Antibody Fv mutants against a PUL domain-containing protein

The target is a PUL domain-containing protein from Mesangiospermae.

Target sequence: MYLSPPSFLLQRSYAVLLIEKKDQEGQSQVLSAALVIVEEENLEVDSKFRVLVAIGSLMLDGLVRKIALDLDVEQIAKAAKASKDAKIAEVGADIELLTKHS

Starting Fv, with heavy (H:) and light (L:) chains each numbered sequentially: VH: QVQLVESGGGVVRPGRSLRLSCAASGFTFSNYAYNWVRQAPGKGLEWVAYISRKGYKKYYRDSVKGRFTISRDDSKNTLYLQMNSLRTEDTAVYYCARRNINFSPGDSVPRVLDVWGLGTTVTVSS VL: DIVMTQSPLSLSVTPGEPASISCRSSQSVVDNDGNSFLDWYLQKPGHSPQLLIYLASNRFSGVPDRFSGSGSGTEYTLKISRVEAEDVGVYYCMQGFESPRTFGQGTKLEIK

Predicted starting complex, target first:
């Protein structure tokens, strides 16, 4: 079980690298970890924003997006949209829009 | 070691109900999405229902919508199919199947039905 | 619903000879990124289905390399380079592109 990845795995630059290499296994693993971490009760606002950006970036790939849907990413997007932090609300809306692609 | 085992099948008259169970062992049940797939005697495979990892999305084939309900109880490592208002055309072997969603390092197979149960037989007849 | 049509529906093969099974979808099962959401399953007599090929061409773990998949768009092929007795059963393609997920009718493989 992949429970606690190093923080560099959640950075946007690492997500972009995996996308550029077309490493769908790596992308799926990072996505799965990010979806667990983003729900942590004590996650600091800036860290939460960076995790959500990574999720959105990884979801640009159609296969990874379908995996995110299997993991109920829409609930995460809905919660992010309701945030009082404008950056979190904005990235939540972006993720929600991605969930409507086929 | 990784295993899904169905139970709850039987012979019933049309209009009655059955609840199928699918017990998981050898892996973390709560990390996955699941499907029910059925096979009528001498026929091919037919997808029946789907439930997402947290249960927020449930999808059904049109012929069972409103009659069947897929559910999960992660505390019991068990998937369910509640089948109401059964019809003779529901007669089939029912399989549960795990949707691999790549939660483990080295797991290379996304979104496939990688683990299937042995099946449980449902016969609906007068 | 996406209709999956297999041909042939039955196939009788001499051991050691190749086999080829076709699957056609009523619409494309390829997304904008080029992912082909087409899987192949084998159901051996008296057993539950088992995964062989995913995303059109990738062999699942433990599947012999005599099995290969190819295709794109609406047309897909499963090939067995040298059929063995253990390959007997019914082969199904399945699309995972959209709900509802749908299977082909099955192709029964038998040994002559």
């Amino acid at each position: 079980m992949y429970l606690s990845p190093p923080s560099f795995l959640l950075q946007r630059s690492y997500a972009v690298l995996l996308i550029e290499k077309k490493d769908q296994e790596g992308q799926s693993q990072v996505l799965s970890a990010a979806l667990v971490i983003v729900e942590e009760e004590n996650l600091e606002v800036d860290s939460k924003f960076r995790v959500l950006v990574a999720i959105g970036s990884l979801m640009l790939d159609g296969l990874v997006r379908k995996i995110a849907l299997d993991l109920d990413v829409e609930q995460i997007a809905k919660a992010a949209k309701a945030s009082k932090d404008a950056k979190i609300a904005e990235v939540g809306a972006d993720i929600e829009l991605l969930t409507k692609h086929s | 070691q990784v295993q899904l085992v169905e139970s709850g099948g039987g012979v019933v008259r049309p209009g009655r109900s059955l609840r199928l169970s699918c017990a998981a062992s050898g892996f973390t049940f709560s990390n996955y999405a699941y499907n029910w797939v059925r096979q009528a005697p001498g026929k091919g495979l037919e997808w029946v229902a789907y439930i997402s990892r947290k249960g927020y999305k449930k999808y059904y084939r049109d012929s069972v919508k409103g009659r069947f309900t897929i559910s999960r109880d992660d505390s019991k490592n068990t998937l369910y199919l509640q089948m109401n208002s059964l019809r003779t055309e529901d007669t089939a072997v029912y399989y549960c199947a795990r949707r691999n969603i790549n939660f483990s390092p080295g797991d290379s197979v996304p979104r496939v039905l990688d683990v299937w149960g042995l099946g449980t037989t449902v016969t609906v007849s007068s | 619903d996406i209709v999956m049509t297999q041909s042939p529906l039955s196939l009788s093969v001499t051991p050691g000879e190749p086999a080829s099974i076709s699957c056609r979808s009523s619409q494309s099962v390829v997304d904008n990124d080029g992912n082909s959401f087409l899987d192949w399953y084998l159901q051996k007599p008296g057993h539950s289905p088992q995964l062989l090929i995913y995303l059109a061409s990738n062999r699942f773990s433990g599947v012999p390399d005599r099995f290969s998949g190819s295709g794109s768009g609406t047309e897909y092929t499963l090939k067995i380079s040298r059929v063995e007795a253990e390959d007997v059963g019914v082969y199904y393609c399945m699309q995972g592109f959209e709900s509802p997920r749908t299977f082909g009718q099955g192709t029964k493989l038998e040994i002559k």

All structures and effects described here are model predictions, untested by experiment.

1. What does H:Ser108→Phe do in CDR-H3, where the serine only grazes target Glu25? The mutant is predicted to bind far more tightly than the start and is carried forward. The ring lies against target Gln24, Glu25, Ser28, Leu63 and Ile67. Covering this partly hydrophobic helical patch probably outweighs the loss of a hydrogen bond from H:Asn102.

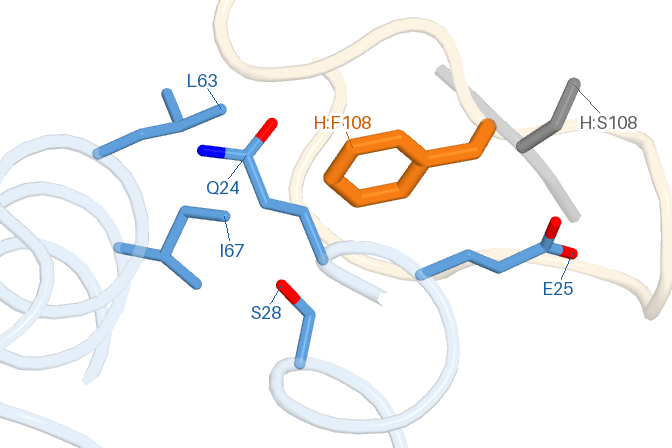
H:Ser108→Phe beside target Gln24, Glu25, Ser28, Leu63 and Ile67, with the old side chain gray, the new one orange and target residues blue. In every panel, a dashed line is a polar contact in that particular model; the discussion ignores those that don't recur across predictions.

2. In CDR-L1, L:Asp33 hydrogen-bonds to the backbone of target Gly62 and lies near Asp61. How does L:Asp33→Ser fare? It is superior by the score and joins the best design so far. Serine makes little contact with either residue in this model, so the benefit likely comes from relieving repulsion between two negative charges.

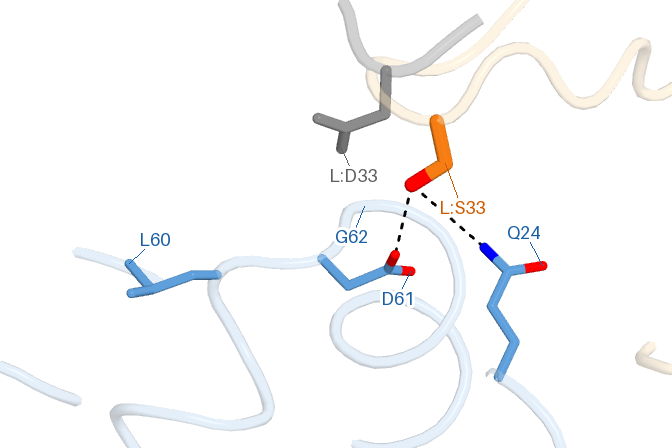
L:Asp33→Ser near target Asp61 and Gly62.

3. What follows from H:Tyr56→Arg in CDR-H2, where tyrosine rests on target Asp72 and Gln75 and makes a backbone hydrogen bond to Asp72? Predicted binding is much weaker. Arginine keeps these contacts and adds a hydrogen bond to Gln75, so the contacts do not explain the decline.

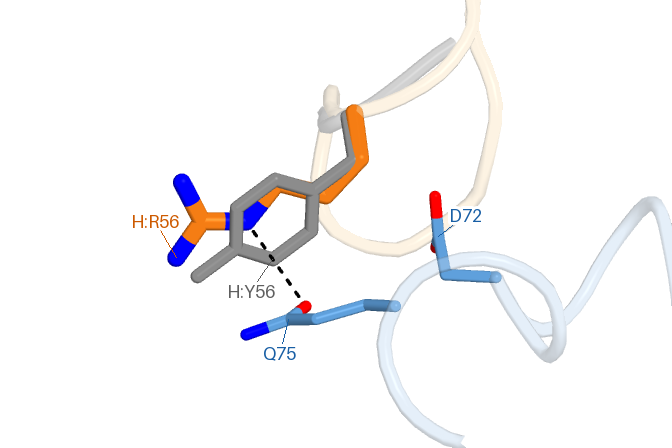
H:Tyr56→Arg beside target Asp72 and Gln75.

4. H:Arg53, also in CDR-H2, touches target Leu71 and shares a backbone-to-backbone hydrogen bond with Asp70, while H:Tyr56 meets Asp72 and Gln75. How does H:Arg53→Pro + H:Tyr56→Phe compare? By the score, it is far inferior to the best design so far. Both new residues touch the target, but both backbone bonds vanish, as does the bond from H:Tyr50 to target Asp70. Proline lacks an amide hydrogen and may distort the loop, though neither mutation is tested alone.

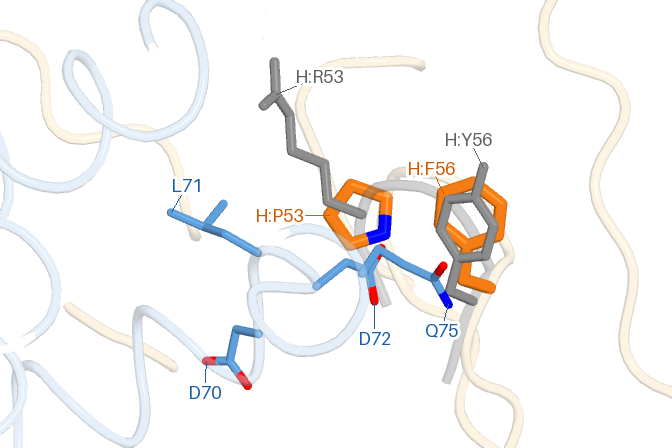
H:Arg53→Pro + H:Tyr56→Phe with target Asp70, Leu71, Asp72 and Gln75.

5. What happens when H:Phe108→Ala replaces the ring lying on target Gln24, Glu25, Ser28, Leu63 and Ile67? This mutant is predicted to bind far more weakly. Alanine reaches only Glu25, much as serine did, suggesting that the site needs a large side chain to fill it.

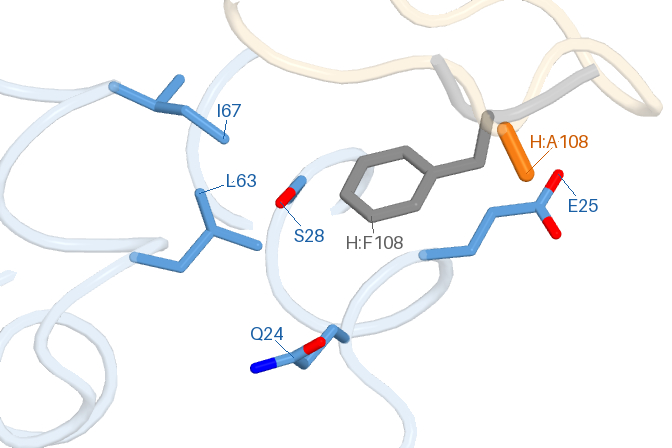
H:Phe108→Ala facing target Gln24, Glu25, Ser28, Leu63 and Ile67.

6. H:Phe108 covers that same patch, and L:Phe37 in CDR-L1 leans on target Leu63 and Lys66. What comes of H:Phe108→Tyr + L:Phe37→Val? The pair is greatly inferior by the score. The model cannot place this mutant reliably, leaving its contacts unknown. A buried hydroxyl or the smaller valine could be responsible, but their effects cannot be separated.

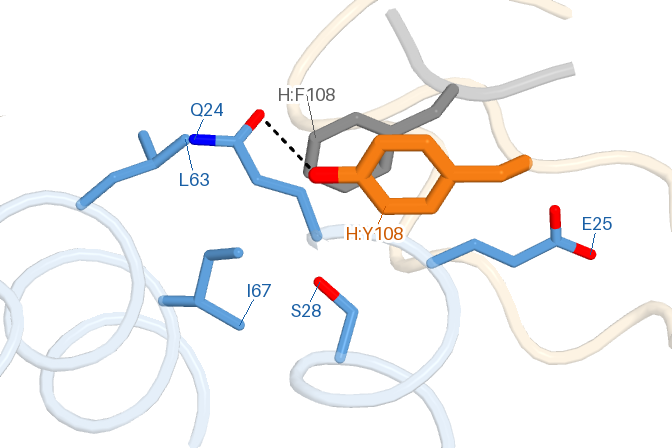
The H:Phe108→Tyr site with target Gln24, Glu25, Ser28, Leu63 and Ile67.

7. How does the design respond to L:Asn35→Leu in CDR-L1, where asparagine hydrogen-bonds to target Gln24? Much weaker binding is predicted. Leucine touches target Leu63, but its side chain cannot make the hydrogen bond, which may account for part of the cost.

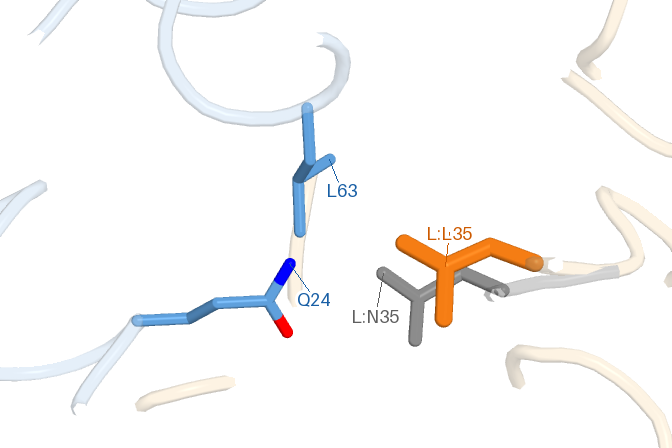
L:Asn35→Leu near target Gln24 and Leu63.

8. What if the same partner of target Gln24 becomes aromatic, through L:Asn35→Tyr? The score ranks this mutant far inferior to the best design so far. Tyrosine hydrogen-bonds to target Gln24 and Asp61 and touches Leu63, while H:Phe103 loses contact with Ile67. A bond to Gln24 is evidently not enough, and the ring may disturb the surrounding fit.

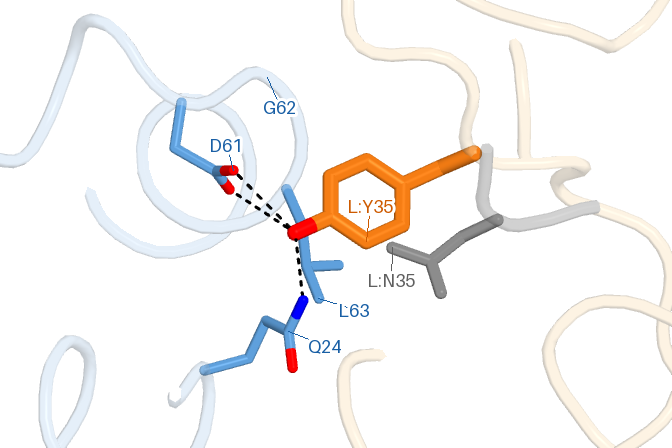
L:Asn35→Tyr with target Gln24, Asp61, Gly62 and Leu63.

9. H:Phe103 in CDR-H3 sits against target Ser28 and Ile67. What is the effect of H:Phe103→Lys? The mutant is expected to bind far more weakly. Lysine finds no lasting contact, probably because a flexible, charged side chain is a poor match for the nonpolar surface of Ile67.

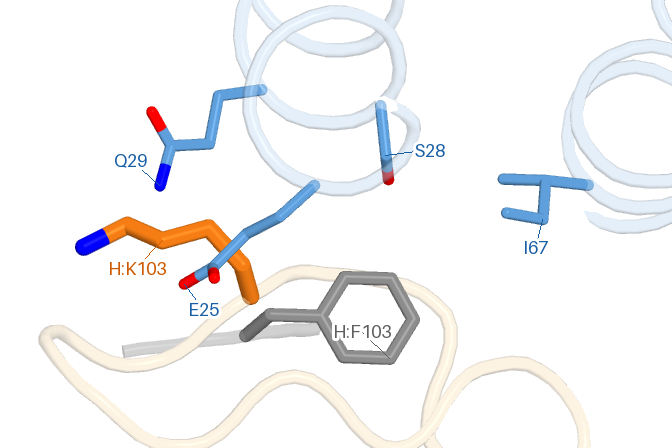
H:Phe103→Lys beside target Glu25, Ser28, Gln29 and Ile67.

10. Where does L:Asn35→Trp rank, with an indole in place of the amide that bonds to target Gln24? It is inferior by the score. Tryptophan lies against target Gln24 and Leu63 and hydrogen-bonds to Asp61. The site seems to prefer compact, polar asparagine, although size alone cannot be the reason, since the largest replacement costs the least.

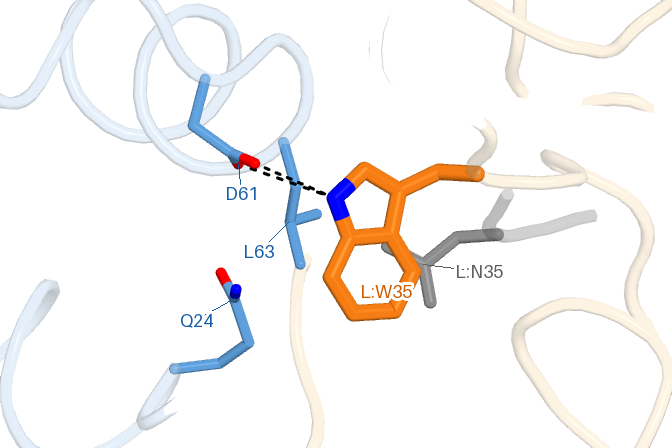
L:Asn35→Trp near target Gln24, Asp61 and Leu63.

11. In CDR-H3, H:Arg111 touches target Lys66 and Ile67 and forms a salt bridge with Asp70, while H:Phe108 covers its helical patch. What does H:Phe108→Ala + H:Arg111→Thr yield? Binding is predicted to be weaker. Alanine retains only target Glu25 and threonine only Lys66. The decline is smaller than with the alanine alone, perhaps because H:Ala33 now touches target Asp70 and L:Gly96 gains a backbone hydrogen bond to Lys66.

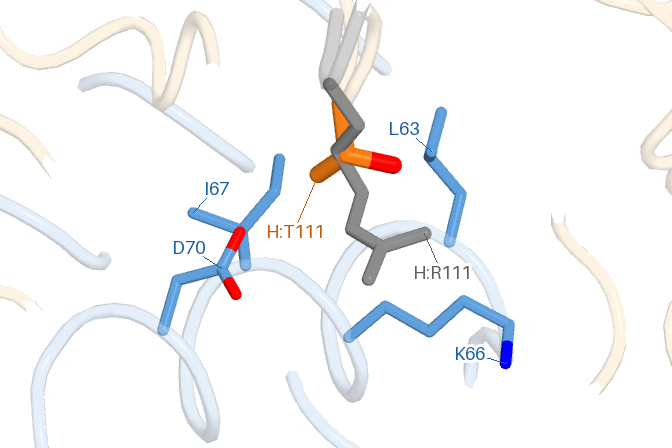
H:Arg111→Thr with target Leu63, Lys66, Ile67 and Asp70.

12. H:Arg53 touches target Leu71 and bonds to the Asp70 backbone, and H:Arg99 in CDR-H3 forms a salt bridge with Asp70. How does H:Arg53→Leu + H:Arg99→Leu perform? It is predicted to bind more tightly and becomes the best design so far. H:Leu53 preserves the backbone bond and the Leu71 contact, whereas H:Leu99 scarcely reaches Asp70. Leucine may suit the nonpolar Leu71, and the bridge may be dispensable because H:Arg111 also pairs with Asp70. Neither mutation can be credited individually.

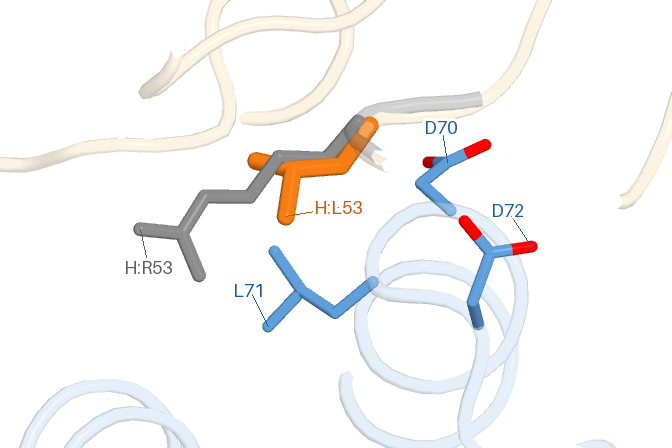
H:Arg53→Leu beside target Asp70, Leu71 and Asp72.

13. Both H:Arg111 and L:Phe37 contact target Leu63 and Lys66, and the arginine also engages Ile67 and Asp70. What results from H:Arg111→Asn + L:Phe37→Thr? The mutant is far inferior by the score. Both shorter side chains merely brush the target, the salt bridge is gone, and L:Phe97 loses its backbone hydrogen bond to target Lys66. Lost packing and charge pairing are plausible causes, in unknown proportions.

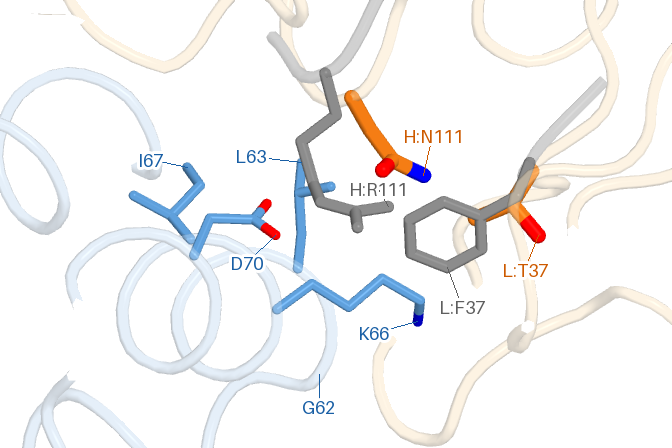
H:Arg111→Asn + L:Phe37→Thr with target Leu63, Lys66, Ile67 and Asp70.

14. H:Lys54 in CDR-H2 forms a salt bridge with target Glu39 and a backbone hydrogen bond to Asp72, while H:Phe103 meets Ser28 and Ile67. What about H:Lys54→Asn + H:Phe103→Leu? The model predicts weaker binding. Asparagine adds a hydrogen bond to Asp72 but gives up Glu39, and leucine keeps Ser28 but trades Ile67 for target Gln29. Either loss could explain the result.

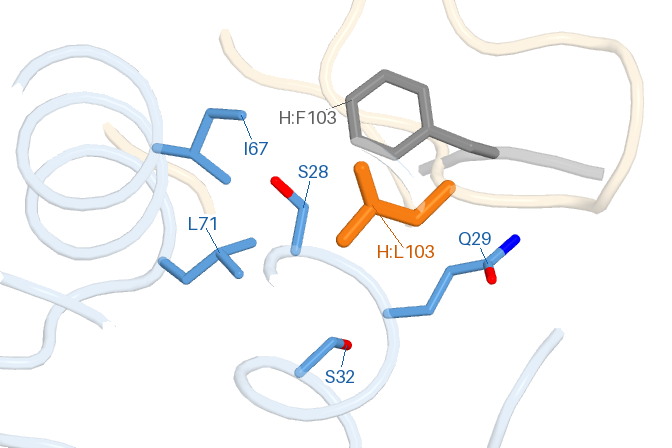
H:Phe103→Leu near target Ser28, Gln29 and Ile67.

15. What does H:Ser52→Gln do in CDR-H2, where serine hydrogen-bonds to target Asp72? By the score, it is greatly inferior to the best design so far. No dependable binding arrangement emerges, so the idea that glutamine is too long for this spot remains an inference.

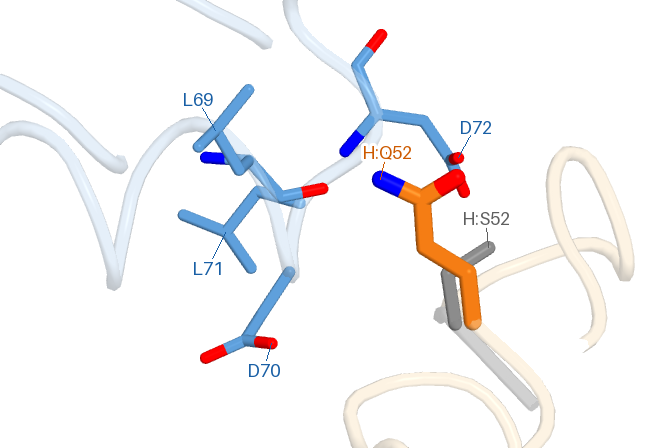
H:Ser52→Gln laid onto the earlier design's pose, beside target Leu69, Asp70, Leu71 and Asp72.

The best design overall is mutant 12, which carries H:Arg53→Leu + H:Arg99→Leu + H:Ser108→Phe + L:Asp33→Ser. It is predicted to bind far more tightly than the start, and its interface is modelled with confidence.

Final sequence: VH: QVQLVESGGGVVRPGRSLRLSCAASGFTFSNYAYNWVRQAPGKGLEWVAYISLKGYKKYYRDSVKGRFTISRDDSKNTLYLQMNSLRTEDTAVYYCARLNINFSPGDFVPRVLDVWGLGTTVTVSS VL: DIVMTQSPLSLSVTPGEPASISCRSSQSVVDNSGNSFLDWYLQKPGHSPQLLIYLASNRFSGVPDRFSGSGSGTEYTLKISRVEAEDVGVYYCMQGFESPRTFGQGTKLEIK

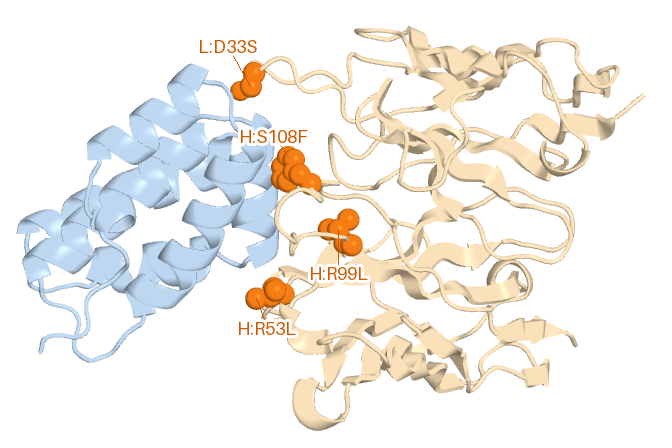
The final complex, with the target pale blue, the binder pale orange and side chains that differ from the start as orange spheres.

Against this target, the predictions favor phenylalanines at H:103 and H:108, covering the helical surface around target Ser28 and Ile67. Along target Asp70 to Gln75, they favor a small hydrogen-bonding serine at H:52, tyrosine at H:56, and a residue at H:53 that preserves the backbone bond, with leucines at H:53 and H:99 preferred as a pair. Near target Gln24 and Asp61, compact, neutral, polar residues do best at L:33 and L:35. The salt bridges of H:Lys54 and H:Arg111 and the ring of L:Phe37 also seem worth keeping, though that evidence comes only from double mutants.

The predictions disfavor a small residue at H:108, lysine at H:103, arginine at H:56, glutamine at H:52, a negative charge at L:33, bulky residues at L:35 and possibly proline at H:53. Extra contacts alone do not ensure tighter predicted binding.